# Shaping a minibinder for a DUF177 protein

The target is a DUF177 domain-containing protein from unclassified Elusimicrobiota.

Target sequence: MDTLKILIEELKQAGTLKDTIASWVCPGVEDIVRRQKLSVSWTAALIDDEVLVTGEIAGDITLECGRCVEEYSSPVLIKFQQAYPATVPEIDLQDELRQLLILHVPLKPLCKTECAGICQVCGKNRNLAPCRCPTGFPDQRWEKLKLKK

Starting binder sequence: GKLIIYIFRINKDEYKVILELENDGPAYVRLRSAEYEVREEELDQFLENVKRRFKGYEIEIFRYQ

Backbone model:
């Protein structure tokens, strides 16, 4: 049984419905989320001709740092509130919750604000071990060419 | 899907950017957003990153002073 589907006929008879999914796996996010440990809770209430669904996505996701490429855990708490016409036979929250998670993931994940990143020369994580590789400082001959141009 | 991007200038150097998902399913109310503070010199790259994340979405941008 899919607990992210809300049958409107059941809601009409009960007035309110709610559920908690202790282990929810969001589909289609493998390219931005390495691992996920998420739960979802929701409550649906019928008010006149509308269904109000409120709830939250909670837990942790594993992301890859955009600078040093190390994996790190990022907490998730996404609260949501959606309204639907009561004329539909069912409400499927799956795709909407997927979109909420996609919106939540940082556009450039960073394991920490001051991440030093990866050395371009040796490939080492500078947060763990500093290196003395050349960093590509401007060549003085390039500076002279800029001035003449 | 549809993504709406609101851009508000905070001061001479920074913008507040709000991303809002619009659902074209049965839901009527948009209640999903994310907020960012973005420096002016980084705004263009930020918007390109948003477009890459939401490839395939219809995107509408509103800029405010």
């Amino acid at each position: 049984m899919d607990t992210l589907k809300i049958l409107i006929e059941e809601l009409k008879q009960a007035g309110t419905l709610k559920d908690t999914i202790a282990s929810w796996v969001c589909p289609g996010v493998e390219d931005i989320v390495r691992r996920q440990k998420l739960s979802v809770s929701w409550t649906a209430a019928l008010i006149d001709d509308e269904v109000l669904v409120t709830g939250e996505i909670a837990g942790d996701i594993t992301l890859e740092c955009g600078r040093c490429v190390e994996e790190y855990s990022s907490p998730v708490l996404i609260k949501f509130q959606q309204a639907y016409p009561a004329t539909v036979p069912e409400i499927d929250l799956q795709d909407e919750l997927r979109q909420l998670l996609i919106l939540h993931v940082p556009l450039k994940p960073l394991c920490k604000t001051e991440c030093a990143g990866i050395c371009q020369v040796c490939g080492k994580n500078r947060n763990l071990a500093p290196c003395r590789c050349p960093t590509g400082f401007p060549d003085q001959r390039w500076e002279k060419l800029k001035l003449k141009k | 899907g549809k993504l709406i991007i609101y851009i508000f200038r905070i001061n001479k150097d920074e913008y507040k950017v709000i991303l809002e998902l619009e659902n074209d399913g049965p839901a009527y109310v948009r209640l999903r957003s994310a907020e960012y503070e973005v420096r002016e010199e980084e705004l263009d790259q930020f918007l390109e990153n948003v477009k890459r994340r939401f490839k395939g979405y219809e995107i509408e941008i509103f800029r405010y002073q």

Every structure and every effect on binding described here comes from computation, not experiment.

## The contacts around target L107

Round 1: Do the binder replacements L19F and Y36R enhance binding? Prediction: No, they reduce it.

In the starting binder, Y36 on strand 4 rests against target L107, while L19 on strand 2 grazes target L103. The variant cannot be placed reliably on the target. A charged arginine may be a poor partner for leucine, though the added bulk at 19 could also matter. The starting design remains the current lead.

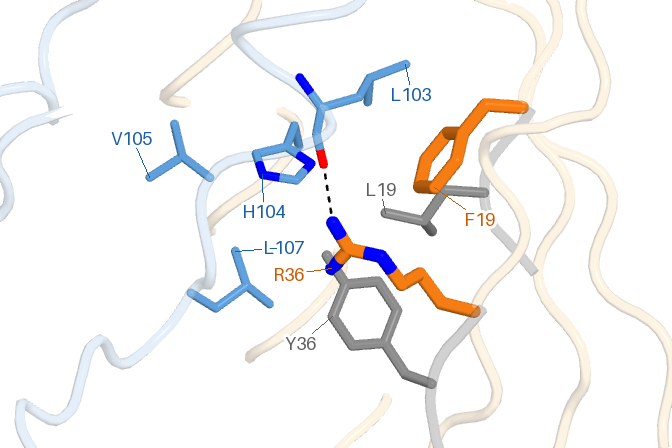
Y36R and L19F near target L103, H104, V105 and L107, with old side chains gray, new ones orange and target residues blue. Dashes in these pictures mark polar contacts in a single prediction; the text counts only contacts that most of the models share.

Round 2: Would R53M with Y57S compromise the binder's hold? Prediction: Yes, it would likely loosen.

From the binder's helix, R53 lies against target I32, I102, V105 and L107 and hydrogen bonds to the backbone of I102, V105 and P106. Binder Y57 only brushes target Q99. The variant has no dependable pose, plausibly because methionine cannot donate arginine's hydrogen bonds. Both replacements are dropped.

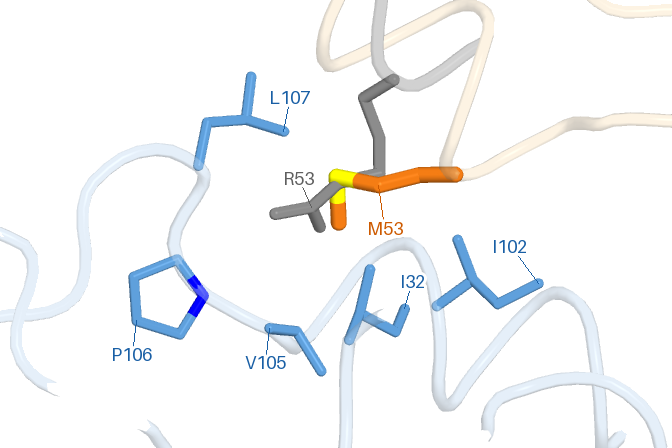
R53M beside target I32, I102, V105, P106 and L107.

Round 3: Do N49L and Y57F leave affinity unchanged? Prediction: No, affinity increases.

Binder N49 hardly reaches target L107, whereas leucine settles against target K108, whose long hydrocarbon stem can suit a nonpolar neighbor. Removing the hydroxyl from binder Y57 turns a glancing contact with target Q99 into proper packing, and binder L21 picks up target L100. Either replacement could be responsible, and both enter the current lead.

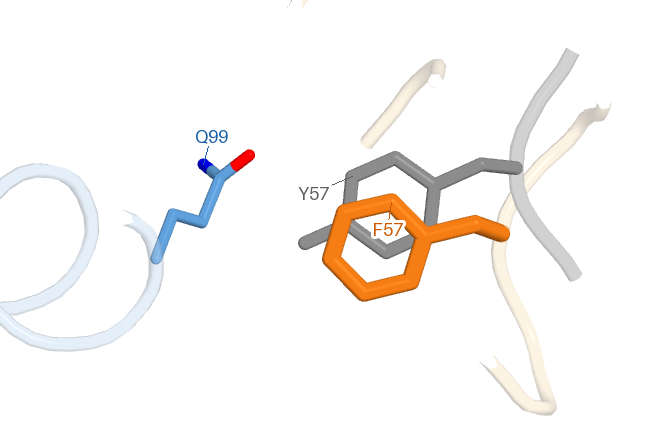
Y57F next to target Q99.

## The binder's sheet and the target's helix

Round 4: How does predicted affinity change with L21V and R32I? Prediction: It falls sharply.

Shortening binder L21 keeps target Q99 and L103 within reach but loses L100. Isoleucine at binder position 32 touches target L100 and L103 but gives up arginine's salt bridge to target E96. Thinner packing at 21 may be costly, or a branched hydrophobic residue may suit the loop at 32 poorly. Neither is kept.

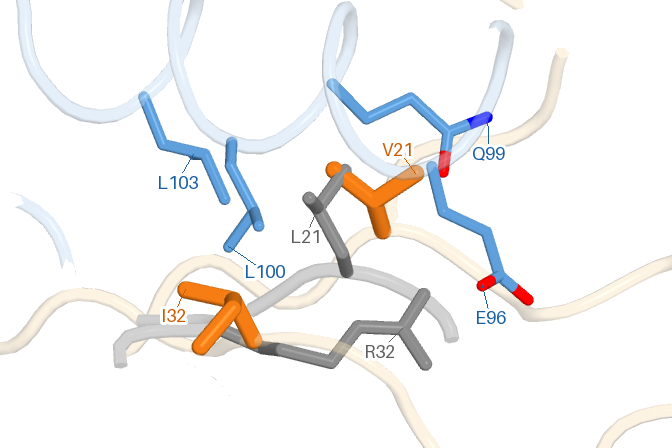
R32I and L21V with target E96, Q99, L100 and L103.

Round 5: Do A34Y and L49P make this a weaker binder? Prediction: Yes, much weaker.

Binder A34 sits against target L103, and binder L49 against target K108. With both replaced, no convincing complex emerges. Tyrosine may be too large for alanine's space, and proline, which lacks a backbone NH, may disrupt the binder's helix. The current lead stands.

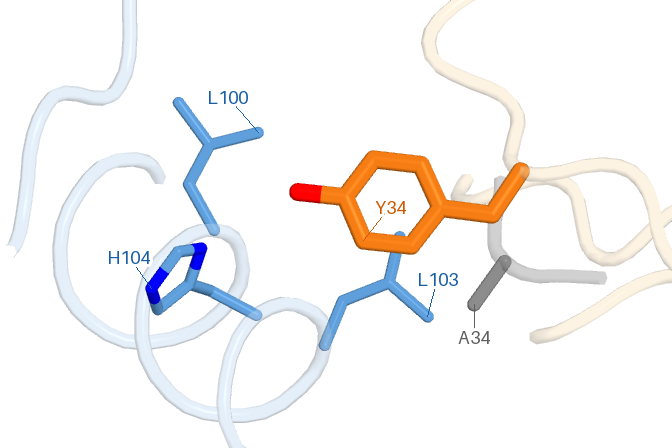
A34Y near target L100, L103 and H104.

## The strand edge at target Q81

Round 6: Does the variant with L19F and Y28G enhance binding? Prediction: No, it greatly reduces binding.

Binder L19 now leans on target L103, while binder Y28 has no consistent partner. The variant's placement is uncertain, so contacts explain little. Glycine could destabilize strand 3, and L19F has now appeared in two losing pairs, though never alone. Both are discarded.

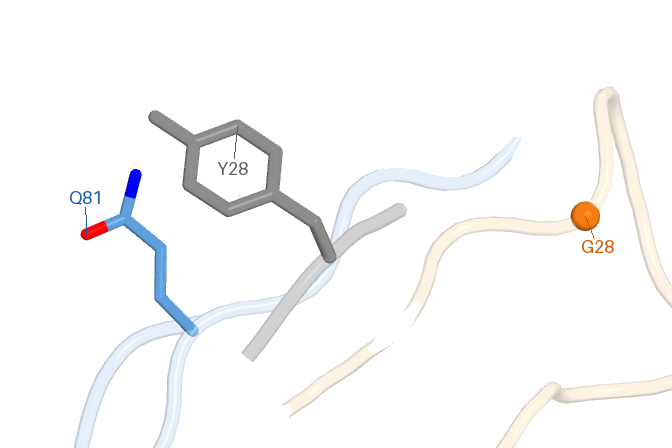
Y28G near target Q81, with the variant laid onto the earlier design's pose.

Round 7: Would R30Y with L31G compromise the hold on the target? Prediction: Unlikely; the hold would probably tighten.

Neither original residue engages the target steadily. The new Y30 lies along target K79, F80 and Q81 and makes a backbone-to-backbone hydrogen bond with Q81, as paired strands do. The backbone of G31 bonds to target H104. The ring offers a broad packing surface, and glycine may let the loop turn more easily. Both join the current lead.

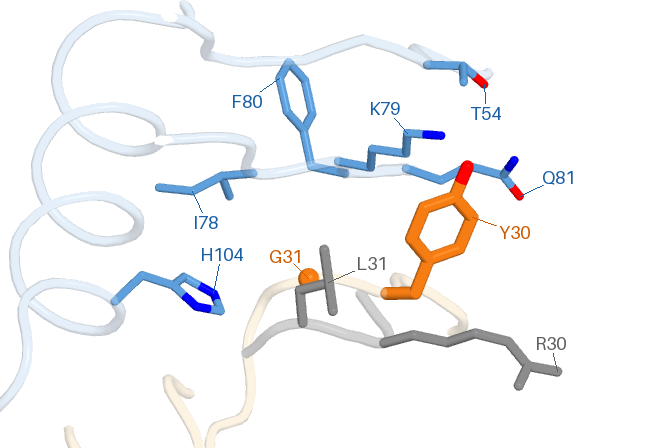
R30Y and L31G among target T54, I78, K79, F80, Q81 and H104.

## The end of the target's helix and the loop beyond

Round 8: Do L49I and R53W leave affinity intact? Prediction: No, it drops steeply.

The current lead has L49 against target K108 and R53 bonded to the target backbone, but the variant finds no reliable position. Tryptophan is probably too bulky and too poor in hydrogen bond donors to stand in for arginine. Isoleucine also favors helices less than leucine does. Neither carries forward.

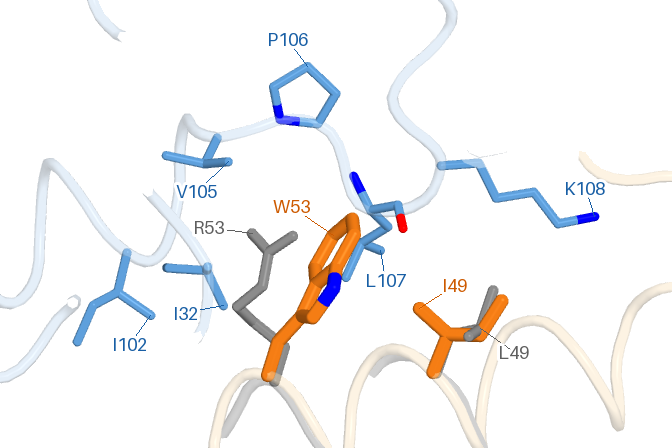
R53W and L49I by target I32, I102, V105, P106, L107 and K108, with the variant laid onto the earlier design's pose.

Round 9: What happens to predicted affinity with A27K and A34V? Prediction: It rises.

Valine at binder position 34 keeps alanine's contact with target L103 and adds H104. Binder Y36 gains a hydrogen bond to the backbone of target L107, while binder L19 eases away from target L103. Position 27 has no steady contact before or after. A modest, strand-friendly increase in size at 34 is a plausible explanation, but valine is not tested alone. Both are adopted.

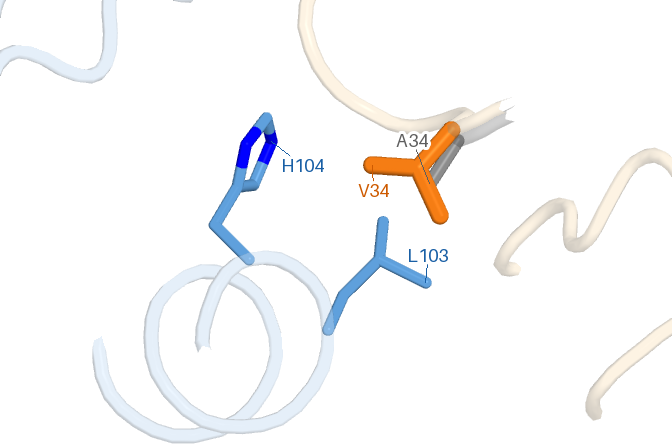
A34V beside target L103 and H104.

Round 10: Do L3F and Y36L weaken binding? Prediction: Yes, by a wide margin.

Binder Y36 both packs against target L107 and bonds to its backbone, and the shorter leucine does neither. Binder F3 meets target L103 more fully than L3 does, and binder Y28 gains hydrogen bonds to target E50 and Q81, but these apparently cannot make up for the tyrosine. The current lead is unchanged.

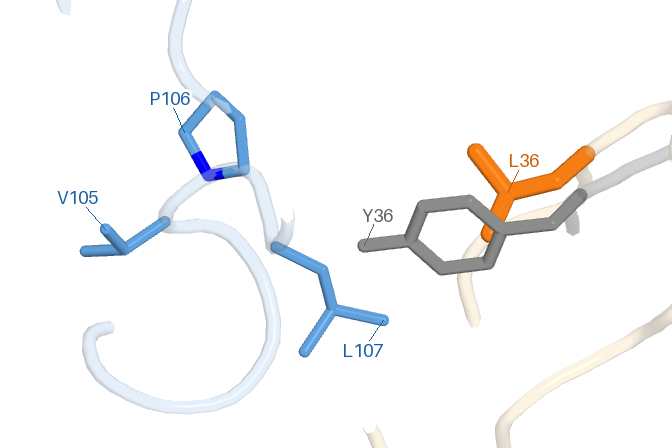
Y36L with target V105, P106 and L107.

## Across the target's strand and helix

Round 11: Do P26V and Y30E enhance binding? Prediction: No, binding is about the same.

Binder position 26 trades target A83 for Y84. Binder E30 loses target F80 but retains K79, Q81 and the backbone bond to Q81, while binder N23, K27 and Y28 gain contacts. Backbone pairing may matter more here than the ring, or the gains may offset a loss. The replacements are not taken up.

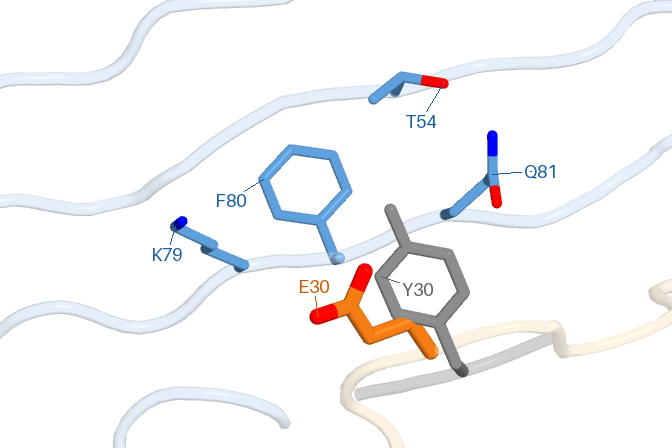
Y30E near target T54, K79, F80 and Q81.

Round 12: Would L19I with F54N compromise the binder's grip? Prediction: Yes, probably severely.

Binder F54 covers target I102 and L103, two hydrophobic helix residues. The small, polar asparagine only skims I102, and neighboring binder R53 loses its bond to that residue's backbone. Binder I19 gains packing against target L103, so losing the ring seems the likelier cause. Both are set aside.

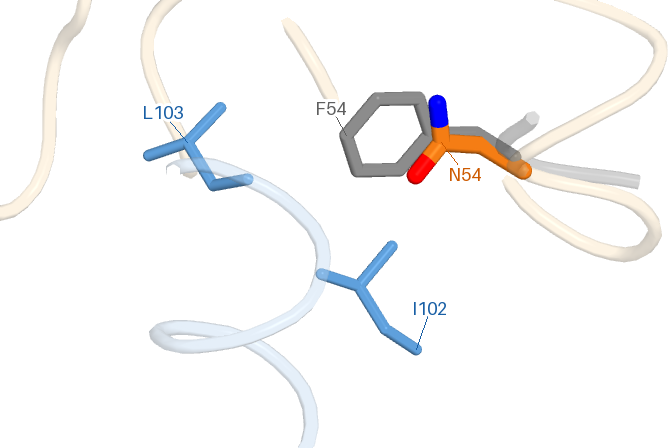
F54N beside target I102 and L103.

Round 13: Do N23Q and P26E leave affinity intact? Prediction: Yes, it is essentially intact.

Either amide at binder position 23 just grazes target Q82. Glutamate at 26 gives up proline's contact with target A83, while binder Y28 gains a backbone hydrogen bond to target Q81. Position 26 again appears tolerant, but the current lead stays.

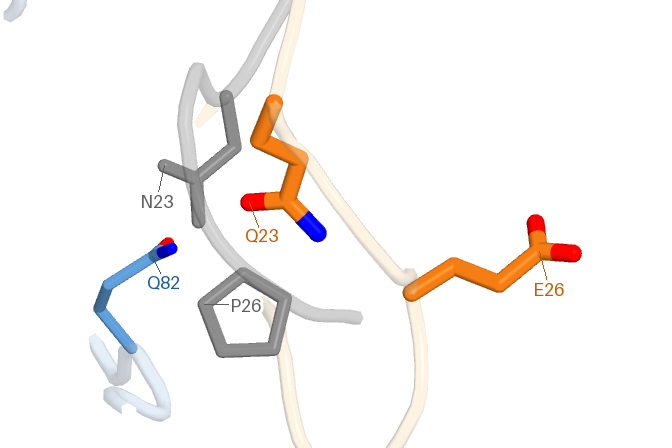
P26E and N23Q near target Q82, with the old binder laid onto the new pose.

Round 14: How does predicted affinity respond to R32N alone? Prediction: It rises.

The binder gives up its salt bridge to target E96, and asparagine only lightly touches target L100 and L103. Meanwhile, binder N23 forms hydrogen bonds with target E96 and Q99, and binder P26 shifts from target A83 to Q82. Removing arginine may free E96 for a better arrangement, which suggests that the lost bridge alone does not explain round 4. N32 joins the current lead.

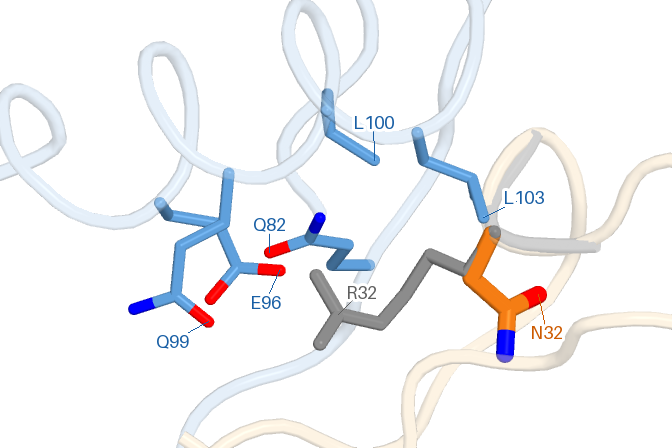
R32N with target Q82, E96, Q99, L100 and L103.

## The binder's helix and strand 4

Round 15: Do V34N and E42R make this a weaker binder? Prediction: Yes, far weaker.

Binder V34 nestles against target L103 and H104, and binder E42 forms a salt bridge with target K108. The variant yields no trustworthy pose. Asparagine brings a polar group to a largely nonpolar contact, and arginine could repel the lysine, so either may be to blame. Neither is retained.

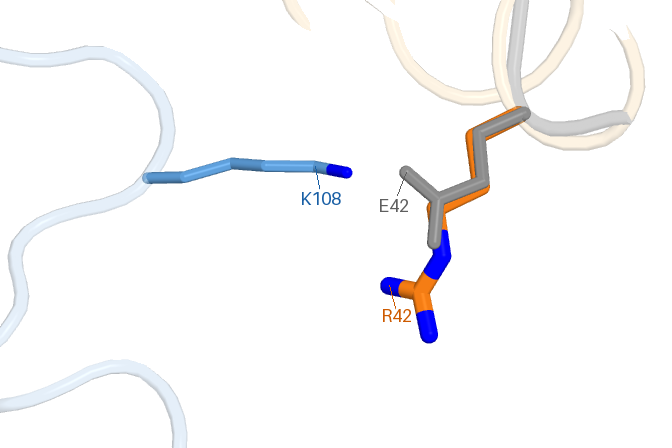
E42R near target K108, with the variant laid onto the earlier design's pose.

Round 16: Does combining K27Y and R53Q enhance binding? Prediction: No, it reduces binding.

By now, binder K27 has a salt bridge to target E50 and a backbone bond to target A83. Tyrosine touches both but makes neither bond. Binder Q53 keeps hydrogen bonds to target I102 and V105, but loses packing against them and the bond to P106. Nearby contacts also shuffle, with binder N23 leaving target E96 and Q99 for Q82. Both sites may contribute, and the pair is dropped.

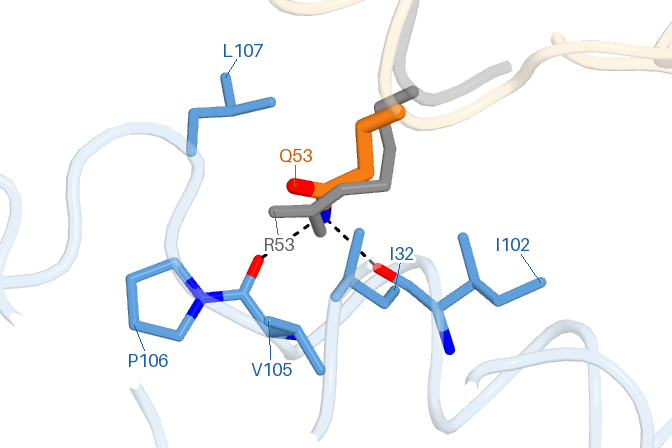
R53Q among target I32, I102, V105, P106 and L107.

Round 17: Would G1S with S33K compromise the hold? Prediction: Unlikely; it probably stays about the same.

Binder S1 turns a faint contact with target Q99 into a hydrogen bond, perhaps worth little at a mobile chain end. Serine and lysine at binder position 33 both scarcely reach target L103 and H104. The current lead stays.

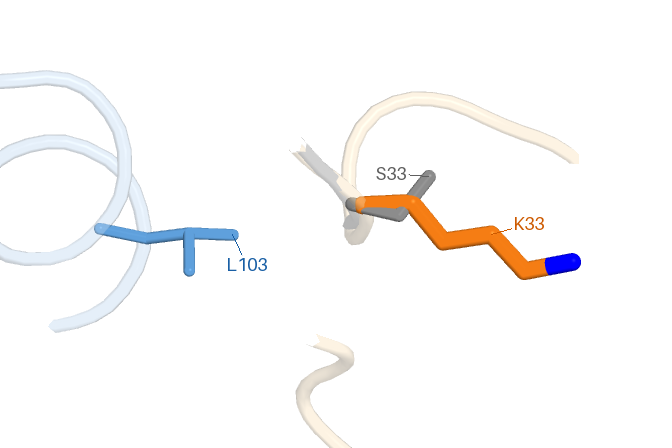
S33K next to target L103.

## What this target wants from a binder

The best design comes from round 14 and is predicted to bind far better than the start. It carries A27K, R30Y, L31G, R32N, A34V, N49L and Y57F.

Final binder sequence: GKLIIYIFRINKDEYKVILELENDGPKYVYGNSVEYEVREEELDQFLELVKRRFKGFEIEIFRYQ

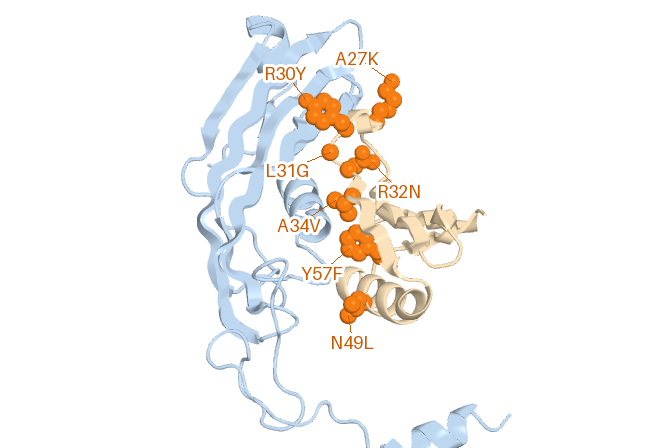
The final complex, with the target pale blue, the binder pale orange and side chains that differ from the start as orange spheres.

The predictions favor nonpolar cover for the target's helix from Q99 to H104, supplied by binder L21, a compact V34 and the rings of F54 and F57. At the adjoining target loop, they favor side chains that both pack and hydrogen bond to backbone: binder R53 and Y36. Binder F46 and V50 add packing on target L107, while binder L49 and E42 meet target K108 with a nonpolar surface and an opposite charge.

Along the target's strand, binder positions 27, 29 and 30 pair backbones with target A83 and Q81, and the side chains at 26 and 30 seem open to variation. At binder position 32, asparagine is preferred over arginine despite the lost salt bridge.

Most replacements come in pairs, so the warnings are inferences. On the binder, the predictions argue against replacing R53 or Y36, shrinking L21 or F54, putting a bulky or polar residue at 34, reversing the charge at 42, placing phenylalanine at 19 or introducing proline into the helix.